Antibody Fv substitutions against a DUF3298 domain-containing protein from Jeotgalicoccus

Target sequence: MIFANGDKVITYQDDASVIKNIKAQYDQEALKVNNPYIGEVAFTKNTVSFYYDPVEVMENENTIEPANYIISIVEPMLDSVSEGK

Starting Fv, numbered sequentially along each chain: VH: EVQLVESGGGLVQPGGSLRLSCAASGFTLDESAIHWVRQAPGKGLEWVASITFAYGFTYYADSVKGRFTISADTSKNTAYLQMNSLRAEDTAVYYCARLTVVPGRSGTLSGGYWGQGTLVTVSS VL: DIQMTQSPSSLSASVGDRVTITCRASQSIYYLLAWYQQKPGKAPKLLIYSATRLQSGVPSRFSGSRSGTDFTLTISSLQPEDFATYYCQQGASRPYTFGQGTKVEIK

The predicted pose of the binder on its target:
Amino acid sequence: MIFANGDKVITYQDDASVIKNIKAQYDQEALKVNNPYIGEVAFTKNTVSFYYDPVEVMENENTIEPANYIISIVEPMLDSVSEGK
Amino acid sequence: EVQLVESGGGLVQPGGSLRLSCAASGFTLDESAIHWVRQAPGKGLEWVASITFAYGFTYYADSVKGRFTISADTSKNTAYLQMNSLRAEDTAVYYCARLTVVPGRSGTLSGGYWGQGTLVTVSS
Amino acid sequence: DIQMTQSPSSLSASVGDRVTITCRASQSIYYLLAWYQQKPGKAPKLLIYSATRLQSGVPSRFSGSRSGTDFTLTISSLQPEDFATYYCQQGASRPYTFGQGTKVEIK
Repeated sequence: MIFANGDKVITYQDDASVIKNIKAQYDQEALKVNNPYIGEVAFTKNTVSFYYDPVEVMENENTIEPANYIISIVEPMLDSVSEGK
Repeated sequence: EVQLVESGGGLVQPGGSLRLSCAASGFTLDESAIHWVRQAPGKGLEWVASITFAYGFTYYADSVKGRFTISADTSKNTAYLQMNSLRAEDTAVYYCARLTVVPGRSGTLSGGYWGQGTLVTVSS
Repeated sequence: DIQMTQSPSSLSASVGDRVTITCRASQSIYYLLAWYQQKPGKAPKLLIYSATRLQSGVPSRFSGSRSGTDFTLTISSLQPEDFATYYCQQGASRPYTFGQGTKVEIK
């Protein structure tokens, strides 16, 4: 499940085994999180969170809803990785 | 539970003014952007203006920029569209809407809701 | 501005038919596309958001797909209540833009 967690963070929540797999791919640089707007990526047992600058996204992409923009980048990437397929 | 109710439409002469209201219930305005979208009789949908509360920005379509002003009163949970220097081509049903869909922590969507619309007719 | 080219402008189909409506964006909008249904005298109703995701309470006969900048709304088995006009809308960049609409008529 992916959601806006405040106005500066997108959080993906899943079973611990799924998050562990995502973290392993992230640590091995197999997960490509090279969007210029995404800074810190933080893990807990059941979540991964993507920190971004909403004003920078709004200004550079001419978007009104920066969280939706970030979700549209992140969710397809996470879907391709969450099962290793 | 989520409702948006527009009011303030009516008949006005070219060059006149109207103020539209969008009363929100079931959510607070500071949770998302509010958009005004219009539809001329028998025509398609056209985005008009937006206000963001978390970021404090307002945006306008080129066709209304300088003539329309979007605002809000969060204490009344109401957004407004002040329309000045009205033209015949501004004749339309005006909707307020939450167009973007951002899931919250509970998985509840915050957008995809529209009011019933209010008709503005600009005619001599 | 991002132009949304929607086709067809109208179509006639029988109950039970598979109906396909397409939109093409003039540039990348990622998955930031919505499909709306509008019946005469009513506000638009959200069917599909994020190009492929079904809104709560919308029948499963509706689906959305994306291939690059080409987006498709499919009704797998048309029902009498599906007689309406359908719009796509991009939410990627201001000004937000809509397709010109597709009127679906039941034969």

All structures and outcomes here are computed predictions, with no laboratory measurement behind them.

1. Problem: How does heavy-chain R105->Y / light-chain S93->I compare with the starting design, the initial reference?

Solution: Predicted binding is reduced, so the reference stays. In CDR-H3, Y105 still lies against target F3 and gains a backbone hydrogen bond with target A4, but loses arginine's hydrogen bond to target N5. Light-chain position 93 only grazes the target either way, so the lost polar contact may be the cost.

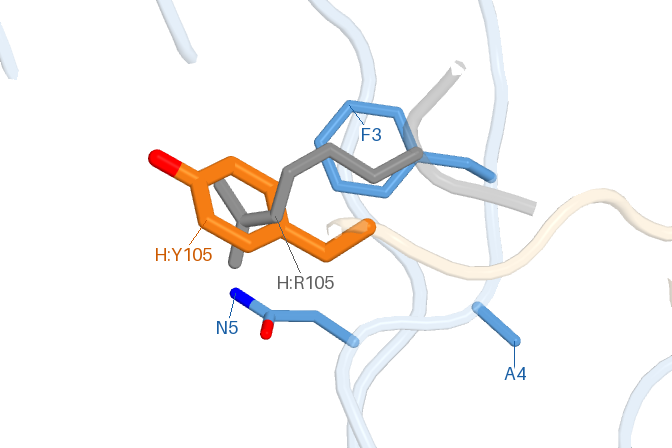
Heavy-chain R105->Y beside target F3, A4 and N5, with the old side chain gray, the new one orange and target residues blue. In every panel, a dashed line is a polar contact in that particular model; the text goes by what most predictions agree on, which may be fewer bonds.

2. Problem: What follows from light-chain L32->T / R94->L?

Solution: This candidate is less likely to bind, by the model. In CDR-L1, L32 rests on target helix residues N68, Y69 and S72, which the shorter threonine hardly reaches. In CDR-L3, L94 keeps backbone hydrogen bonding to target N62. Weaker helix packing is a plausible cause.

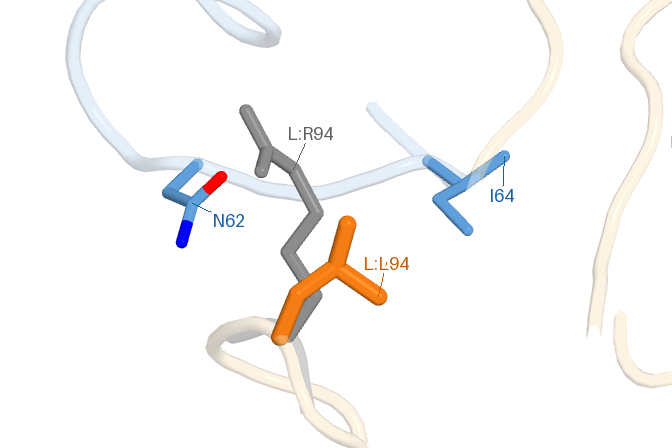
Light-chain R94->L beside target N62 and I64.

3. Problem: What is the effect of heavy-chain R105->M / light-chain R53->F?

Solution: The pair is predicted to destabilize the complex severely, and no reliable binding arrangement emerges. Hydrophobic side chains cannot reproduce R105's hydrogen bond to target N5 or the salt bridge from R53, in CDR-L2, to target E75. Either loss could contribute.

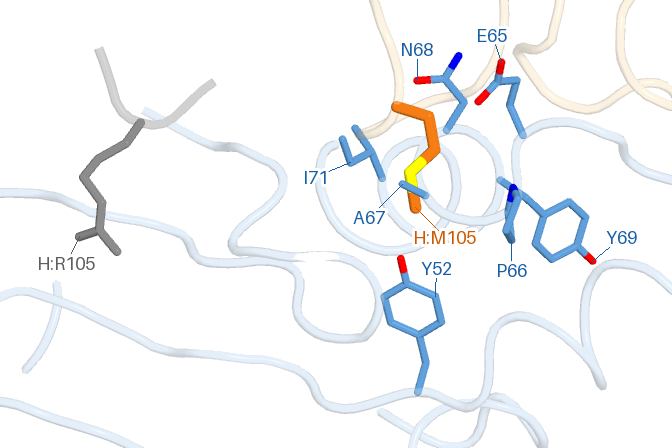
Heavy-chain R105->M laid onto the reference pose, with target Y52, E65, P66, A67, N68, Y69 and I71.

4. Problem: How does heavy-chain V102->D / light-chain R94->F fare?

Solution: It is strongly disfavored by the calculation, which cannot place the antibody with confidence. V102, in CDR-H3, sits against target A4 and N68, where burying a negative charge could be costly. Phenylalanine also removes R94's polar side chain beside target N62.

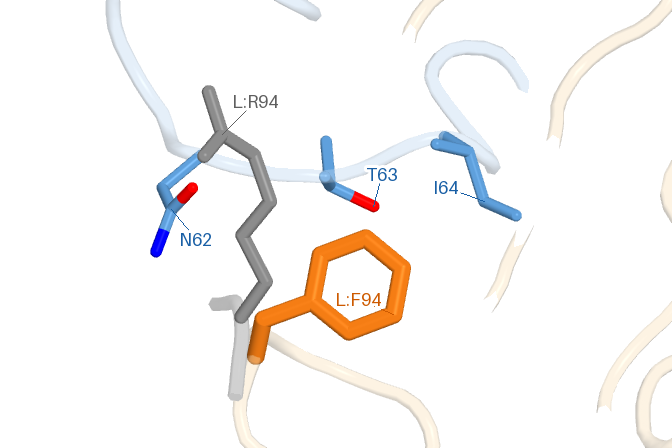
Light-chain R94->F beside target N62, T63 and I64.

5. Problem: What happens with heavy-chain R105->Y / light-chain R94->L?

Solution: Predicted binding is greatly reduced, and the pose becomes uncertain. Each substitution has appeared in a candidate that retained a pose. Giving up the arginine hydrogen bonds to target N5 and N62 together may be too much for this reference.

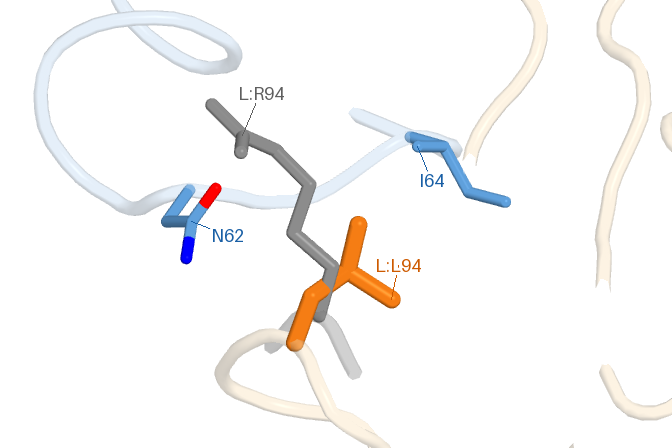
Light-chain R94->L next to target N62 and I64.

6. Problem: How does the model judge heavy-chain T100->H / light-chain Y30->D?

Solution: The candidate is predicted to diminish binding. In CDR-H3, position 100 trades its contact with target E65 for a backbone hydrogen bond to target N68. In CDR-L1, the small aspartate loses tyrosine's hydrogen bond to target Y69 and its packing on Y69 and I73, probably leaving the helix less well covered.

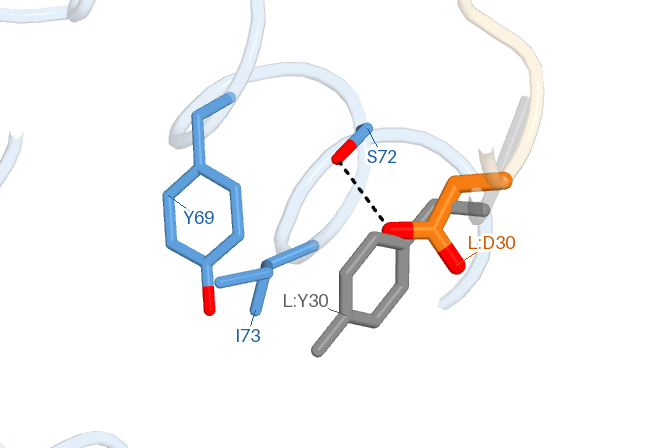
Light-chain Y30->D beside target Y69, S72 and I73.

7. Problem: What results from heavy-chain R105->S / light-chain R53->S?

Solution: The complex is far less likely to form, by the model, and has no dependable pose. Serine is polar but short and uncharged. It probably cannot match R105's reach to target F3 and N5, and it cannot replace R53's salt bridge to target E75.

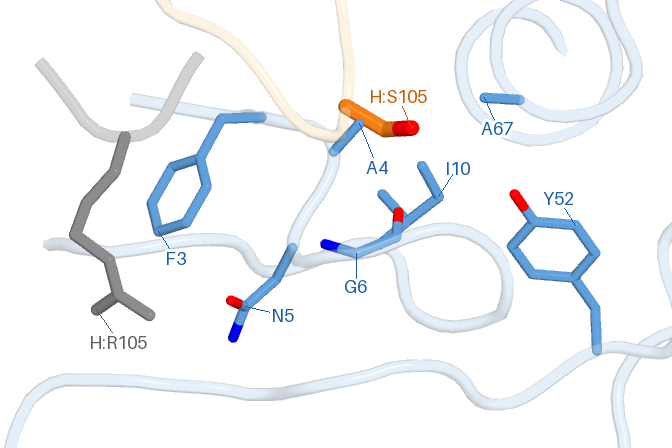
Heavy-chain R105->S laid onto the reference pose, with target F3, A4, N5, G6, I10, Y52 and A67.

8. Problem: Where does heavy-chain Y59->F / T100->I stand?

Solution: Predicted binding is essentially unchanged, and the starting design remains the reference. In CDR-H2, F59 keeps target I64 but releases M58. I100 still touches target E65 without threonine's hydrogen bond. New contacts from heavy-chain V101 to target N68 and heavy-chain P103 to target I71 may offset the losses.

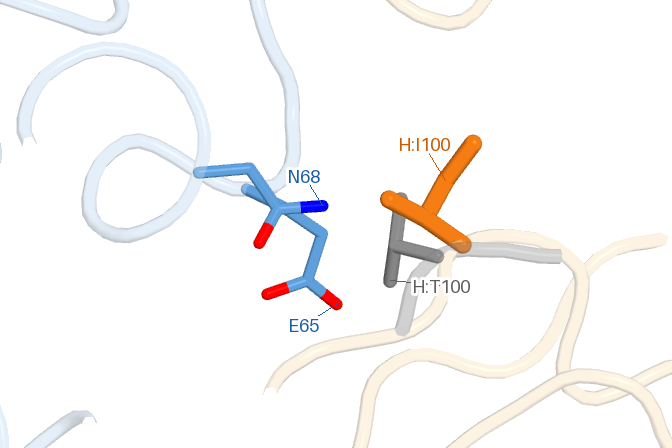
Heavy-chain T100->I beside target E65 and N68.

9. Problem: What does heavy-chain T52->Y / light-chain R94->L do?

Solution: It is predicted to boost binding greatly and becomes the reference. In CDR-H2, threonine scarcely reaches the target, whereas tyrosine's broad ring packs against M58, I64 and P66. L94 keeps backbone hydrogen bonding to target N62 and shifts its packing from I64 to T63. Since R94->L also appears in poorer candidates, filling that hydrophobic patch is the likelier explanation, though Y52 is never tested alone.

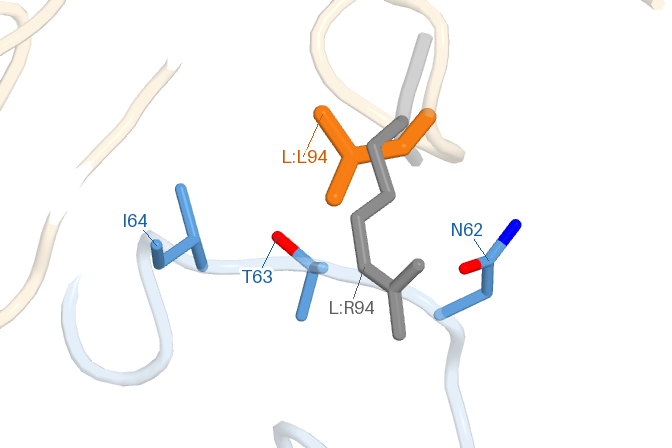
Light-chain R94->L beside target N62, T63 and I64.

10. Problem: How does heavy-chain V102->I / light-chain Y31->K compare?

Solution: Predicted binding is improved, and both substitutions enter the reference. I102 gives up target F3, A4 and I10, keeps A67 and I71, and adds N68. In CDR-L1, K31 leaves target P76 and brings a positive charge near E75, though with little contact. Light-chain Y30 gains a hydrogen bond to that glutamate. Other hydrogen bonds are lost, so the contacts do not fully explain the gain.

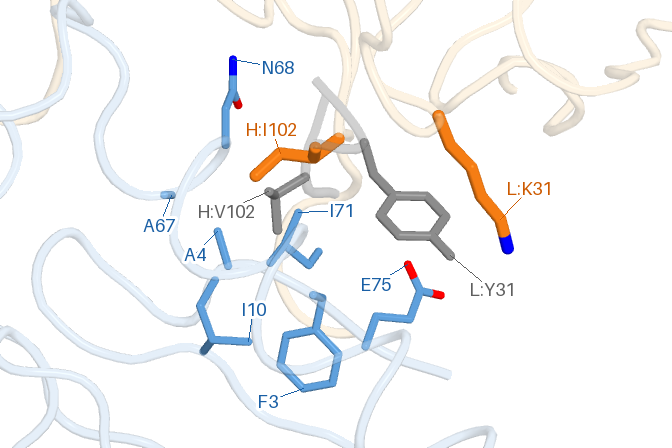
Heavy-chain V102->I / light-chain Y31->K with target F3, A4, I10, A67, N68, I71 and E75.

11. Problem: What is the outcome of light-chain L94->Q / Y96->K?

Solution: The calculation heavily disfavors it and finds no convincing pose. In the reference's CDR-L3, L94 lies against target N62 and T63. Y96 hydrogen-bonds to target T63 and the backbone of I64 and E65, while packing on I64 and E65. A flexible lysine probably cannot reproduce that fit, though glutamine may contribute too.

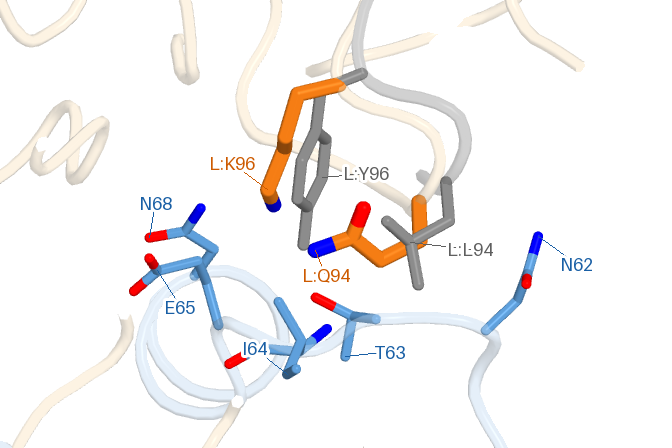
Light-chain L94->Q / Y96->K laid onto the reference pose, with target N62, T63, I64, E65 and N68.

12. Problem: What comes of heavy-chain Y55->A / light-chain G91->D?

Solution: This candidate is predicted to destabilize the complex sharply. In CDR-H2, Y55 hydrogen-bonds to target D7 and covers K8, P54, V55 and M58, while alanine only brushes V55 and M58. In CDR-L3, D91 loses glycine's backbone hydrogen bond to target N68. Heavy-chain Y52 picks up target D7, apparently without making up the difference.

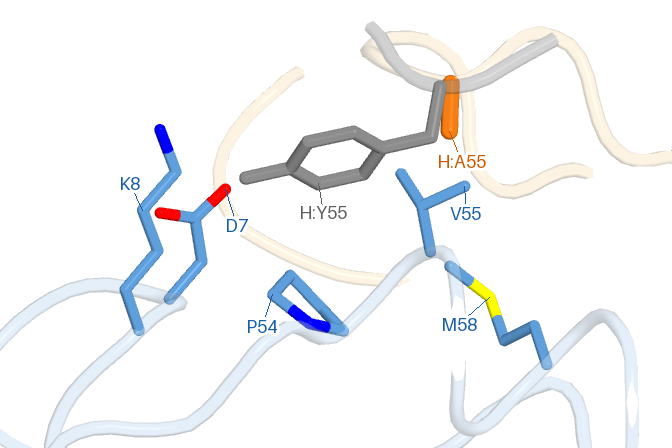
Heavy-chain Y55->A beside target D7, K8, P54, V55 and M58.

13. Problem: How does light-chain Y30->N / Y96->K perform?

Solution: Binding is much less likely, by the model, and the antibody's placement is unresolved. Y30 spans target S72, E75 and P76 and hydrogen-bonds to E75, a reach asparagine probably lacks. Y96->K recurs in a poor candidate, which suggests, without proving, that its ring and hydroxyl matter.

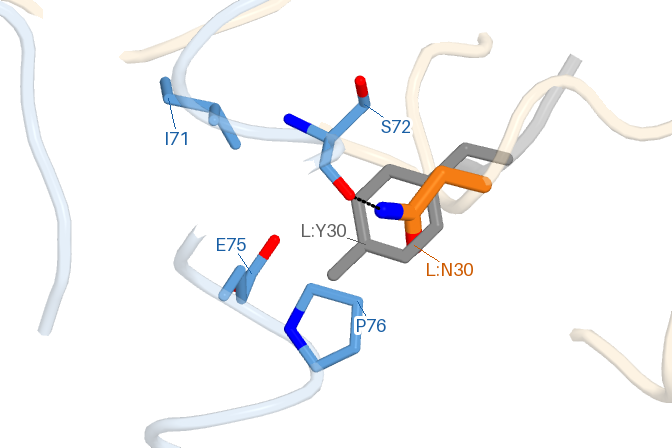
Light-chain Y30->N beside target I71, S72, E75 and P76.

14. Problem: What changes with heavy-chain A33->P / Y59->V?

Solution: The pair is predicted to stabilize the complex and is carried into the reference. In CDR-H1, proline keeps alanine's contact with target I64, adds E65 and may stiffen the loop. V59 still packs on target I64 but loses a hydrogen bond to the backbone of M58. As with F59, the hydroxyl appears dispensable.

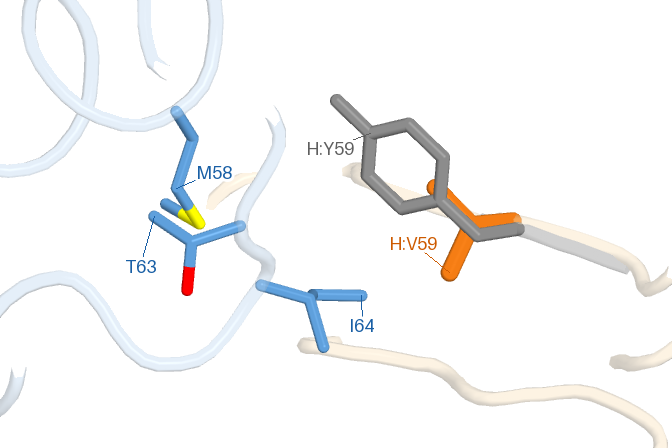
Heavy-chain Y59->V beside target M58, T63 and I64.

15. Problem: What is expected of heavy-chain H35->L / light-chain Y96->S?

Solution: Predicted binding is drastically reduced. H35, in CDR-H1, and Y96 both hydrogen-bond to and pack against target E65, and neither replacement holds a consistent target contact. Heavy-chain P33 also loses target E65, and heavy-chain V59 loses I64. The grip on this target loop seems to loosen broadly.

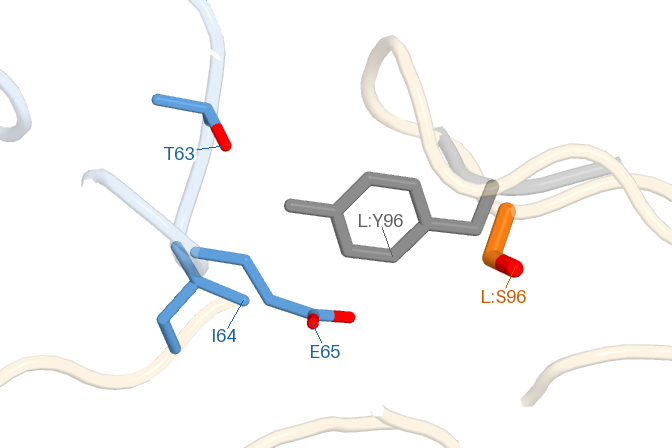
Light-chain Y96->S beside target T63, I64 and E65.

16. Problem: How does light-chain R53->Y / L94->I measure up?

Solution: Predicted binding is about the same, so the reference stays. R53 no longer pairs with target E75 in this reference and only skims M1, so tyrosine's lack of steady contact probably costs little. I94 reproduces leucine's hydrogen bonding to target N62 and its packing on N62 and T63.

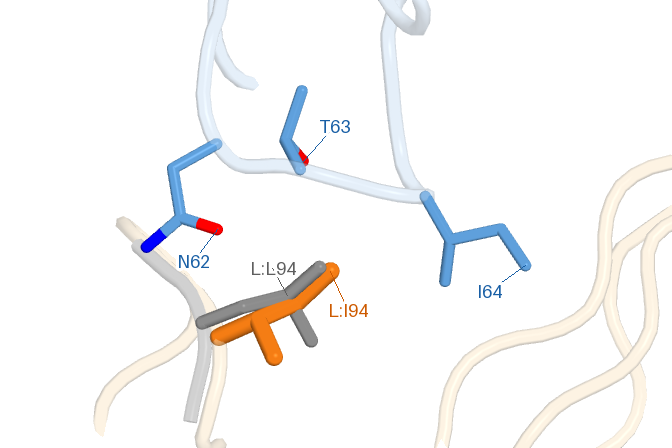
Light-chain L94->I beside target N62, T63 and I64.

The best design comes from candidate 14 and carries heavy-chain A33->P / T52->Y / Y59->V / V102->I and light-chain Y31->K / R94->L. Its interface is confidently modelled, and its predicted binding is far better than that of the start.

Final sequence: VH: EVQLVESGGGLVQPGGSLRLSCAASGFTLDESPIHWVRQAPGKGLEWVASIYFAYGFTVYADSVKGRFTISADTSKNTAYLQMNSLRAEDTAVYYCARLTVIPGRSGTLSGGYWGQGTLVTVSS VL: DIQMTQSPSSLSASVGDRVTITCRASQSIYKLLAWYQQKPGKAPKLLIYSATRLQSGVPSRFSGSRSGTDFTLTISSLQPEDFATYYCQQGASLPYTFGQGTKVEIK

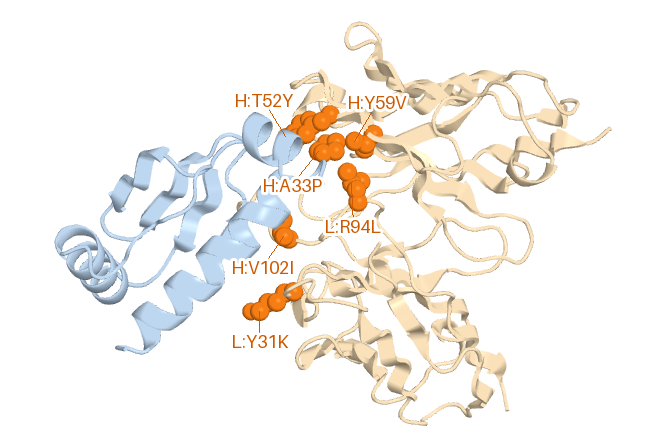
The whole final complex, with the target pale blue, the binder pale orange and side chains that differ from the start as orange spheres.

The predictions favor a close grip on the target loop from N62 to E65, although paired substitutions make each position's role an inference. Heavy-chain H35 and light-chain Y96 supply hydrogen-bonding rings there, heavy-chain P33 and V59 add compact packing, and light-chain position 94 accepts leucine or isoleucine. The neighboring hydrophobic patch of target P54, V55, M58 and P66 suits aromatic side chains, namely heavy-chain Y52, Y55 and F57, with Y55 also reaching target D7.

Along the target helix from A67 to P76, the model favors aliphatic heavy-chain I102 and light-chain L32, an unchanged light-chain G91, and light-chain Y30 and K31, which in the final design meet target E75 through a hydrogen bond and a salt bridge, respectively. At target F3 to N5, it favors heavy-chain P103 and the long, polar R105. The calculations argue against shrinking the tyrosines at heavy-chain 55 or light-chain 30, replacing heavy-chain H35, heavy-chain R105 or light-chain Y96, and placing aspartate at heavy-chain 102 or light-chain 91.